The target is a VRR-NUC domain-containing protein from Eubacteriales.

Target sequence: MKGEDLEQATVIQWCNLQSCKYEELKWIFHCPNESKRSPKYGAKLKKLGMRAGVPDILLLAPKGKYLGLAIEMKYGKNKCTIEQAKWLDWLYKQGYMCKVCWSADDAIAVIKEYLGIK

Starting minibinder sequence: MSEEEKFDARQEAFIKAMKKHAKLLKKNGFKAVKSKEYKKALKKIVKALQKLFGDNGDFFDVSEFLS

Predicted starting complex, target first:
């Protein structure tokens, strides 16, 4: 599992474990860039997913002035692709909070702040 | 249809569902969260995401919420 995918999996596991206490986390959805379960399909999705640019993590629950939260997971020196940037900008204009995170800890901190979790 | 054309169609369905979701929330504000209309819109988003990523896109599963 790549570092980016590992960090994303860590965030999702945390959300699943916490969802029994914080119901909003049941509305977390993730968008893998590559899949170990289906390498052939994963490679195809990676090629087409760069065109799609869907954020890795979507929390589809409104909070405060925001309609939802979108997180793009990055690792090391990786940057957002043009399509990823377009999707984040579009979601930002729709009233979503949008973040780019380079670690699971960073992303979990963002989710905690968004939901007001201590 | 080619696999790329099938993927593009699923991408378009997702974008369309997200636009409907955003429009619903902008129109109705936070009241929309409690409505059948909002739940129906979220089901469409989840279905579009599932189609986009296939059966392998279920690491975070909201199916009990949508059953």
């Amino acid at each position: 599992m790549k570092g980016e995918d590992l960090e994303q999996a860590t965030v999702i596991q945390w959300c699943n474990l916490q969802s029994c206490k914080y119901e909003e986390l049941k509305w977390i959805f993730h968008c893998p860039n590559e899949s170990k379960r289906s390498p052939k399909y994963g490679a195809k999705l990676k090629k087409l997913g760069m065109r799609a640019g869907v954020p890795d993590i979507l929390l589809l629950a409104p909070k405060g002035k925001y309609l939802g939260l979108a997180i793009e997971m990055k690792y090391g020196k990786n940057k957002c692709t043009i399509e990823q940037a377009k999707w984040l900008d579009w979601l930002y204009k729709q009233g979503y909070m949008c973040k780019v995170c380079w670690s699971a800890d960073d992303a979990i901190a963002v989710i905690k702040e968004y939901l007001g979790i201590k | 249809m080619s696999e790329e054309e099938k993927f593009d169609a699923r991408q378009e369905a997702f974008i369309k569902a997200m636009k409907k979701h955003a429009k619903l929330l902008k129109k109705n504000g936070f009241k929309a969260v409690k409505s059948k209309e909002y739940k129906k819109a979220l089901k469409k988003i989840v279905k579009a995401l599932q189609k986009l990523f296939g059966d392998n896109g279920d690491f975070f599963d909201v199916s009990e919420f949508l059953s």

All structures and mutational effects described here come from computation, not from experiment.

The first variant combines K26R, in the binder's first helix, with F65V in its C-terminal tail. The original residues only graze target Q94 and W27, respectively. Scoring the pair suggests essentially unchanged binding. R26 lies against target P62 and hydrogen-bonds to the backbone of G64 and Y66, while V65 rests on W27. However, the binder shifts and gives up contacts elsewhere, which may cancel these gains. The starting design remains the parent sequence.

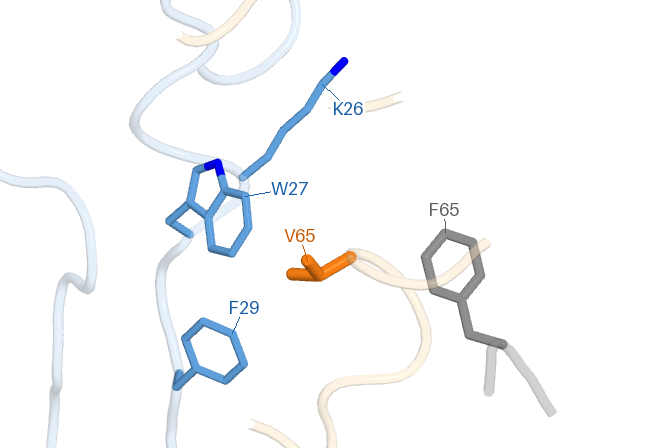
F65V near target K26, W27 and F29, with the old binder laid onto the new pose; in close-ups the old side chain is gray, the new one orange and target residues blue. Throughout, dashed lines are the polar contacts of just the one model drawn; only those that persist from model to model count as bonds in the text.

Next come F14Y and L52Y. Binder F14, in the first helix, sits against target V54, L58 and W87, and L52, in the third, makes a backbone hydrogen bond to target Y41. For this pair, predicted binding is about steady. The variant cannot be placed reliably, so what the tyrosines touch is unknown, and neither is kept.

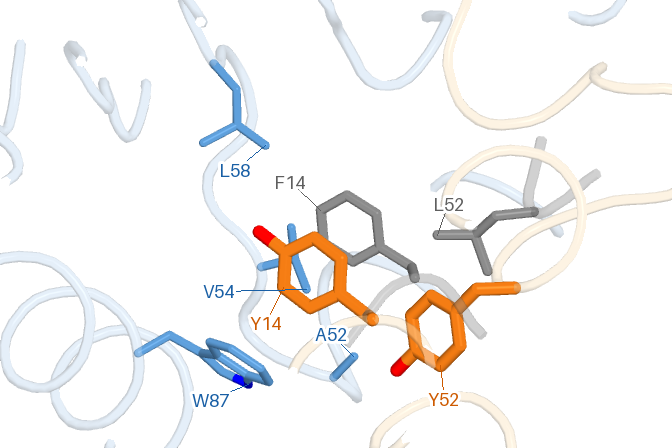
F14Y and L52Y with target A52, V54, L58 and W87.

A22L enlarges a first-helix residue that just reaches target Q94, and L52I alters the residue bonded to target Y41. With these, the binder is expected to bind much as before. L22 meets target L67 and Q94, but I52 loses the hydrogen bond and only brushes its neighbors in a shifted pose. This looks like an even trade, and the parent sequence stays.

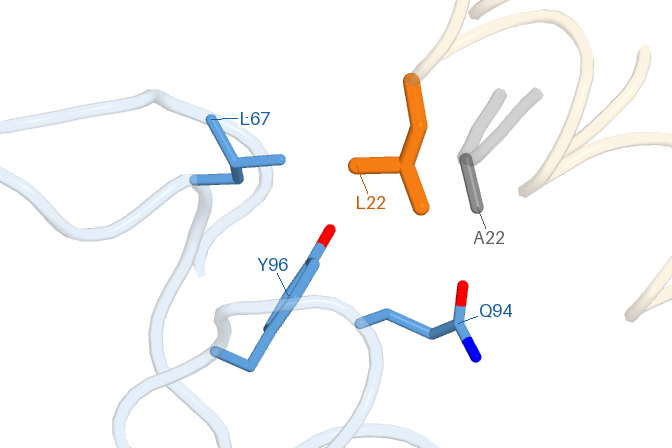
A22L beside target L67, Q94 and Y96.

Y38F removes a third-helix hydroxyl from a residue that hydrogen-bonds to the backbone of target L60, and N56F changes a loop residue with no lasting target contact. Scoring suggests little change in binding. The modelled arrangement is too uncertain to interpret, and the pair is dropped.

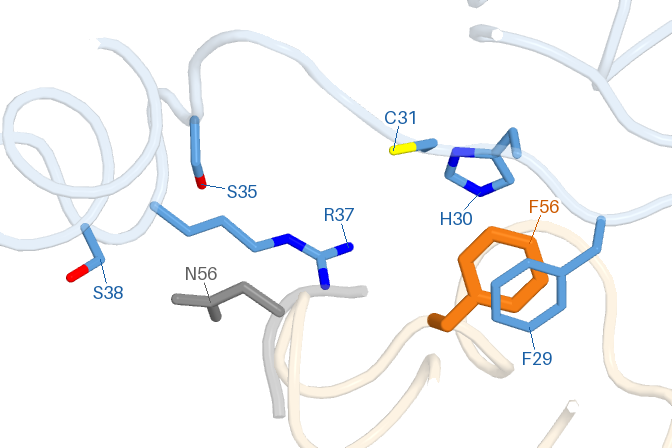
N56F near target F29, H30, C31 and R37, with the variant laid onto the earlier design's pose.

L49I and F53S both fall in the third helix, where binder L49 contacts target F29 and F53 covers target C31 and P32. Predicted binding holds roughly level. The binder moves, bringing I49 onto C31, while S53 hardly reaches P32. The isoleucine may partly stand in for the missing ring, but the parent sequence is retained.

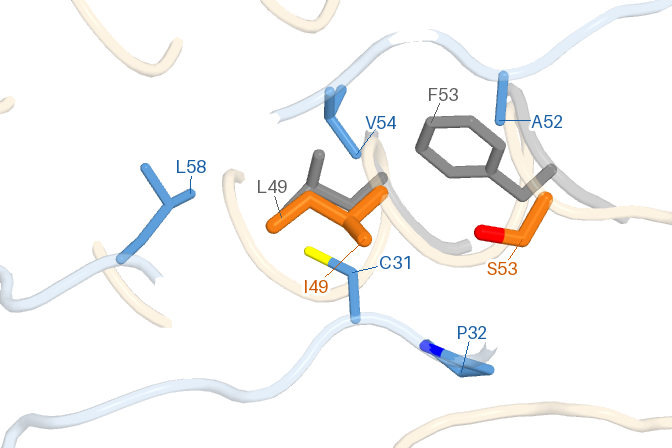
F53S and L49I near target C31, P32 and V54, with the old binder laid onto the new pose.

L25P replaces a first-helix leucine lying on target P62 and L67, and F53W enlarges the ring over target C31 and P32. The binder is expected to bind about as it did. P25 has no stable partner, W53 turns to target L45 and G49, and binder F30 finds new neighbors as the pose shifts. Proline usually strains a helix, so the rearrangement may be masking a cost. Neither mutation carries forward.

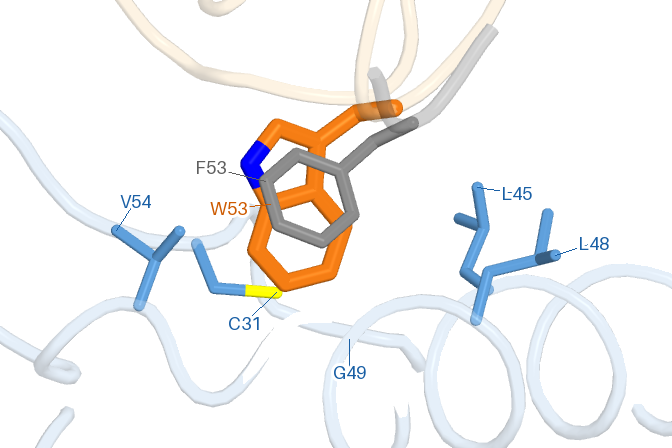
F53W among target C31, L45, L48 and G49, with the old binder laid onto the new pose.

Q11P changes a first-helix residue that skims target R51 and A52, and L49E changes the leucine on target F29. Scoring suggests poorer binding, and the variant is set aside. There is no trustworthy pose to inspect. A mid-helix proline and a carboxylate facing an aromatic surface are both plausible liabilities, and this variant cannot separate them.

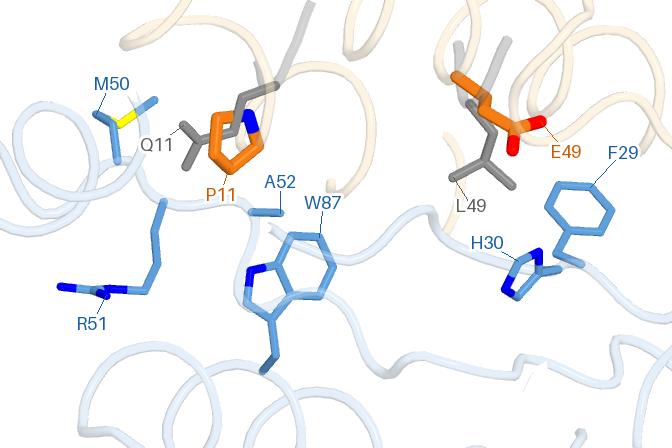
L49E and Q11P with target F29, H30, R51 and A52.

Y38F returns, again removing the hydroxyl near the backbone of target L60, now with S63P at a tail position lacking any steady contact. For this pair, predicted binding is much higher. F38 settles on target W27, P63 lies across W27 and F29, and binder H21 now hydrogen-bonds to the L60 backbone. Proline stacks well on aromatic rings and may also stiffen the tail. Since Y38F made little difference alongside N56F, I suspect the proline matters, though neither mutation is tested alone. This becomes the parent sequence.

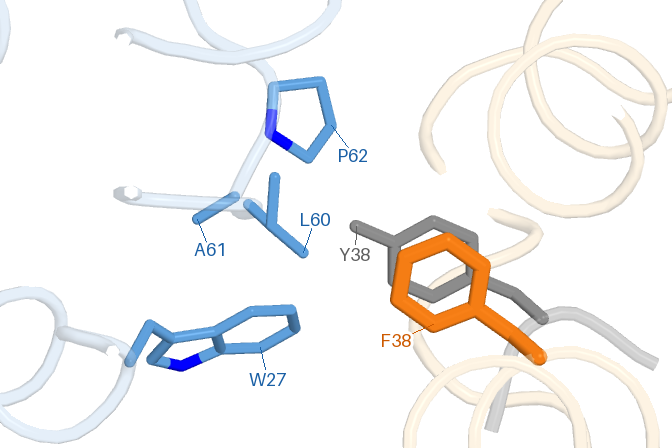
Y38F beside target W27, L60, A61 and P62.

G54S and F60V lie in the loop after the third helix. In the current parent sequence, G54 is in slight contact with target Y41 and F60 leans on target C31. With the two mutations, the binder is predicted to bind far less avidly, so both are rejected. No dependable pose emerges. The turn may need glycine's backbone freedom, or valine may be too short to replace the ring.

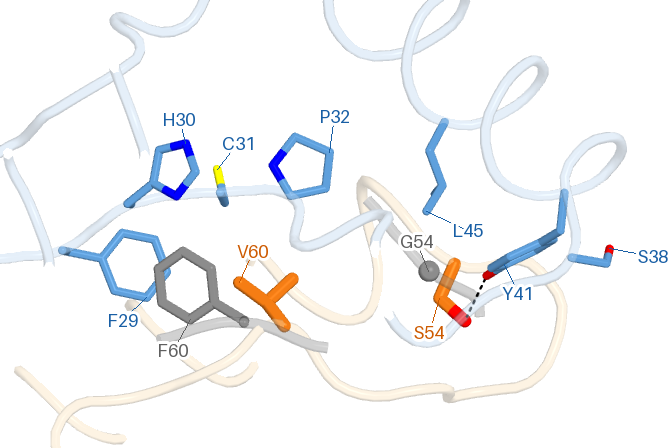
F60V and G54S near target F29, C31, P32 and Y41.

V46Y and L52F put two aromatics on the third helix, where V46 touches target F29 and L52 now sits loosely near target Y41, L45 and V54. Scoring suggests much poorer binding, and the parent sequence stands. The geometry is unresolved. Because position 52 accepted tyrosine in an earlier background, crowding at 46 is my tentative explanation.

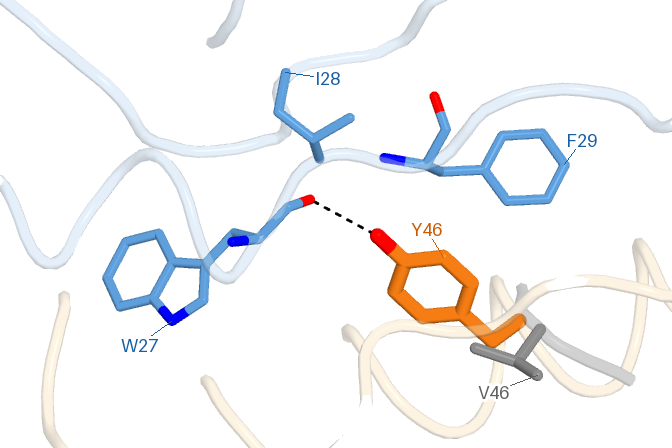
V46Y next to target W27, I28 and F29.

L42V shortens a third-helix residue resting on target W27 and L60, and F59S removes a loop ring that contacts target P32 and R37. Predicted binding is higher. V42 keeps both partners and adds F29, and S59 forms a backbone hydrogen bond with R37. Binder F53 and F60 gain contacts with target E34 and P32, although a few on W27 and F29 are lost. Less bulk may let the neighboring rings seat better, but the credit is shared. Both mutations join the parent sequence.

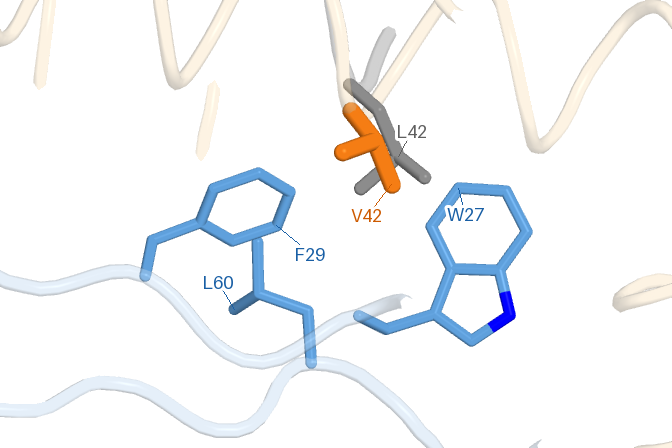
L42V with target W27, F29 and L60.

F65A, on its own, trims the tail residue that now lies against target K26 and W27. With it, the binder is predicted to bind more avidly. A65 still touches both and adds a backbone-to-backbone hydrogen bond with target K26, while binder V33 and L49 regain W27 and F29 and some other contacts lapse. A methyl group probably lets the main chain approach more closely than the ring did. The bulkier, branched valine showed no such bond, albeit in a different background. F65A is carried forward.

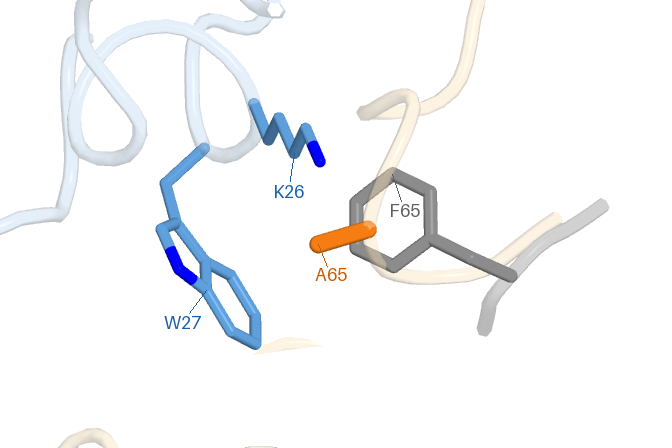
F65A against target K26 and W27, with the old binder laid onto the new pose.

K26R is now paired with F53Y. Binder K26 contacts target L67 and hydrogen-bonds to the Q94 backbone, while F53 nestles among target P32, E34, A52 and V54. Scoring suggests binding stays about the same. R26 keeps the hydrogen bond but leaves L67, and Y53 gives up E34 while bonding to the V54 backbone. These conservative exchanges seem to balance, and neither is adopted.

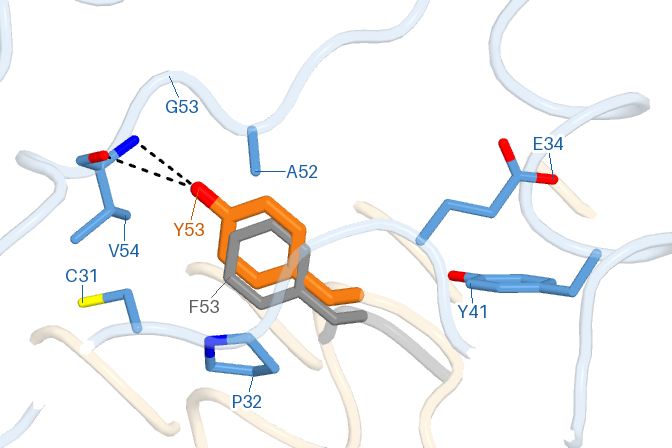
F53Y among target P32, E34, A52 and V54.

I45A cuts back a third-helix side chain that presses on target L60. For I45A, predicted binding is lower. The alanine scarcely reaches L60, and although binder M18 now touches that leucine, it apparently cannot compensate. This single mutation argues that hydrophobic bulk is useful here, so I45 stays.

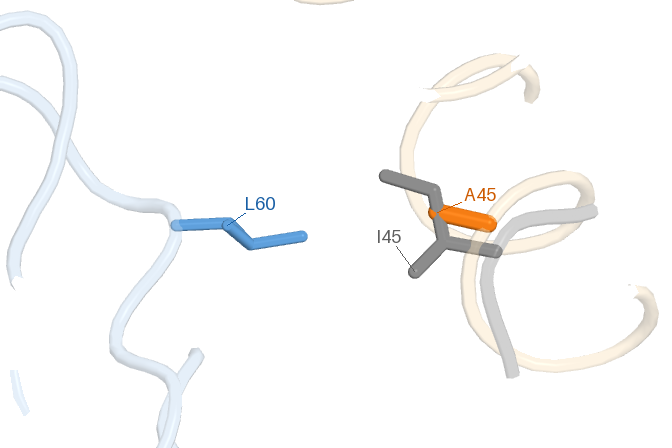
I45A facing target L60.

E3P replaces a residue near the binder's N-terminus that forms a salt bridge with target K44, and F30K replaces a second-helix ring lying along target P62, K63 and G64. With this pair, the binder is expected to bind less avidly. P3 makes no consistent contact, and K30 only grazes P62. The lost salt bridge, the lost ring or the added positive charge near target K63 could each contribute. The parent sequence is unchanged.

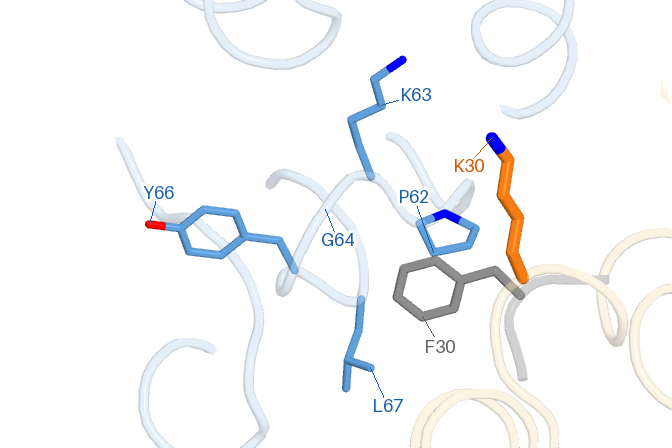
F30K near target P62, K63 and G64.

F30I alone swaps that same ring, on target P62 through G64, for an aliphatic side chain. Scoring suggests essentially unchanged binding. I30 makes as little contact as the lysine did, so the ring's packing appears dispensable, and the previous decline more likely reflects E3P or the lysine itself. F30 is retained.

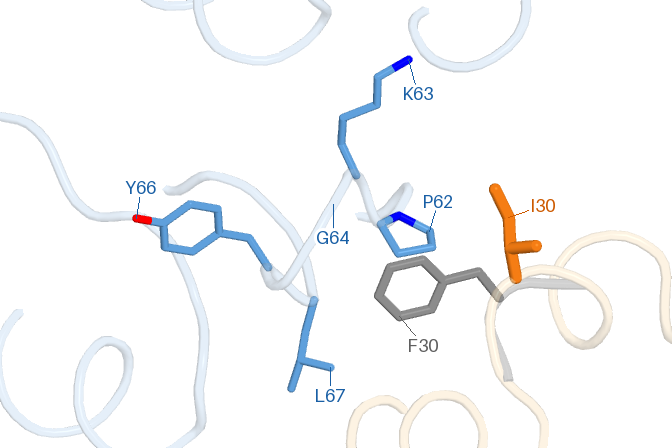
F30I near target P62, K63 and G64.

The best design overall carries Y38F, L42V, F59S, S63P and F65A. Its interface is modelled with confidence, and it is predicted to bind far better than the starting design.

Final sequence: MSEEEKFDARQEAFIKAMKKHAKLLKKNGFKAVKSKEFKKAVKKIVKALQKLFGDNGDSFDVPEALS

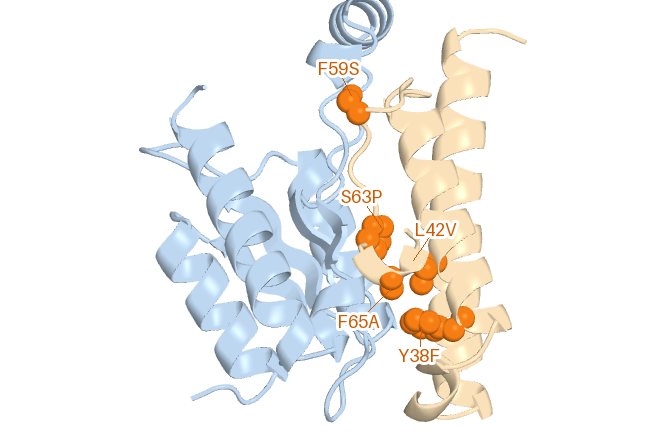
The whole final complex, with the target in pale blue, the binder in pale orange and side chains that differ from the start as orange spheres.

For this target, the predictions favor a broad, closely fitted hydrophobic face. Binder F38, V42, I45, V46 and L49 cover target W27, F29 and L60, with mostly medium aliphatic side chains, and position 45 needs more bulk than alanine. The tail extends this patch best with proline at 63, on target W27 and F29, and alanine at 65, where the backbone can pair with target K26. Binder F53 and F60 flank target P32, next to a small serine at 59. Along the first helix, F7 meets target L45 and M50, and F14, I15 and M18 cover target W87 and W90. Binder E3, H21 and K26 add polar links to target K44, Y96 and the Q94 backbone. Several of these contacts are modelled but never tested individually.

Positions 26, 30 and 53 appear to tolerate some substitution. Besides alanine at 45, the predictions disfavor Q11P with L49E, E3P with F30K and, most strongly, G54S with F60V and V46Y with L52F. The blame within each pair is uncertain, but the cautious course is to keep charge and large rings off the helical positions facing target F29, preserve the binder's E3 salt bridge, and leave its G54 and F60 in place.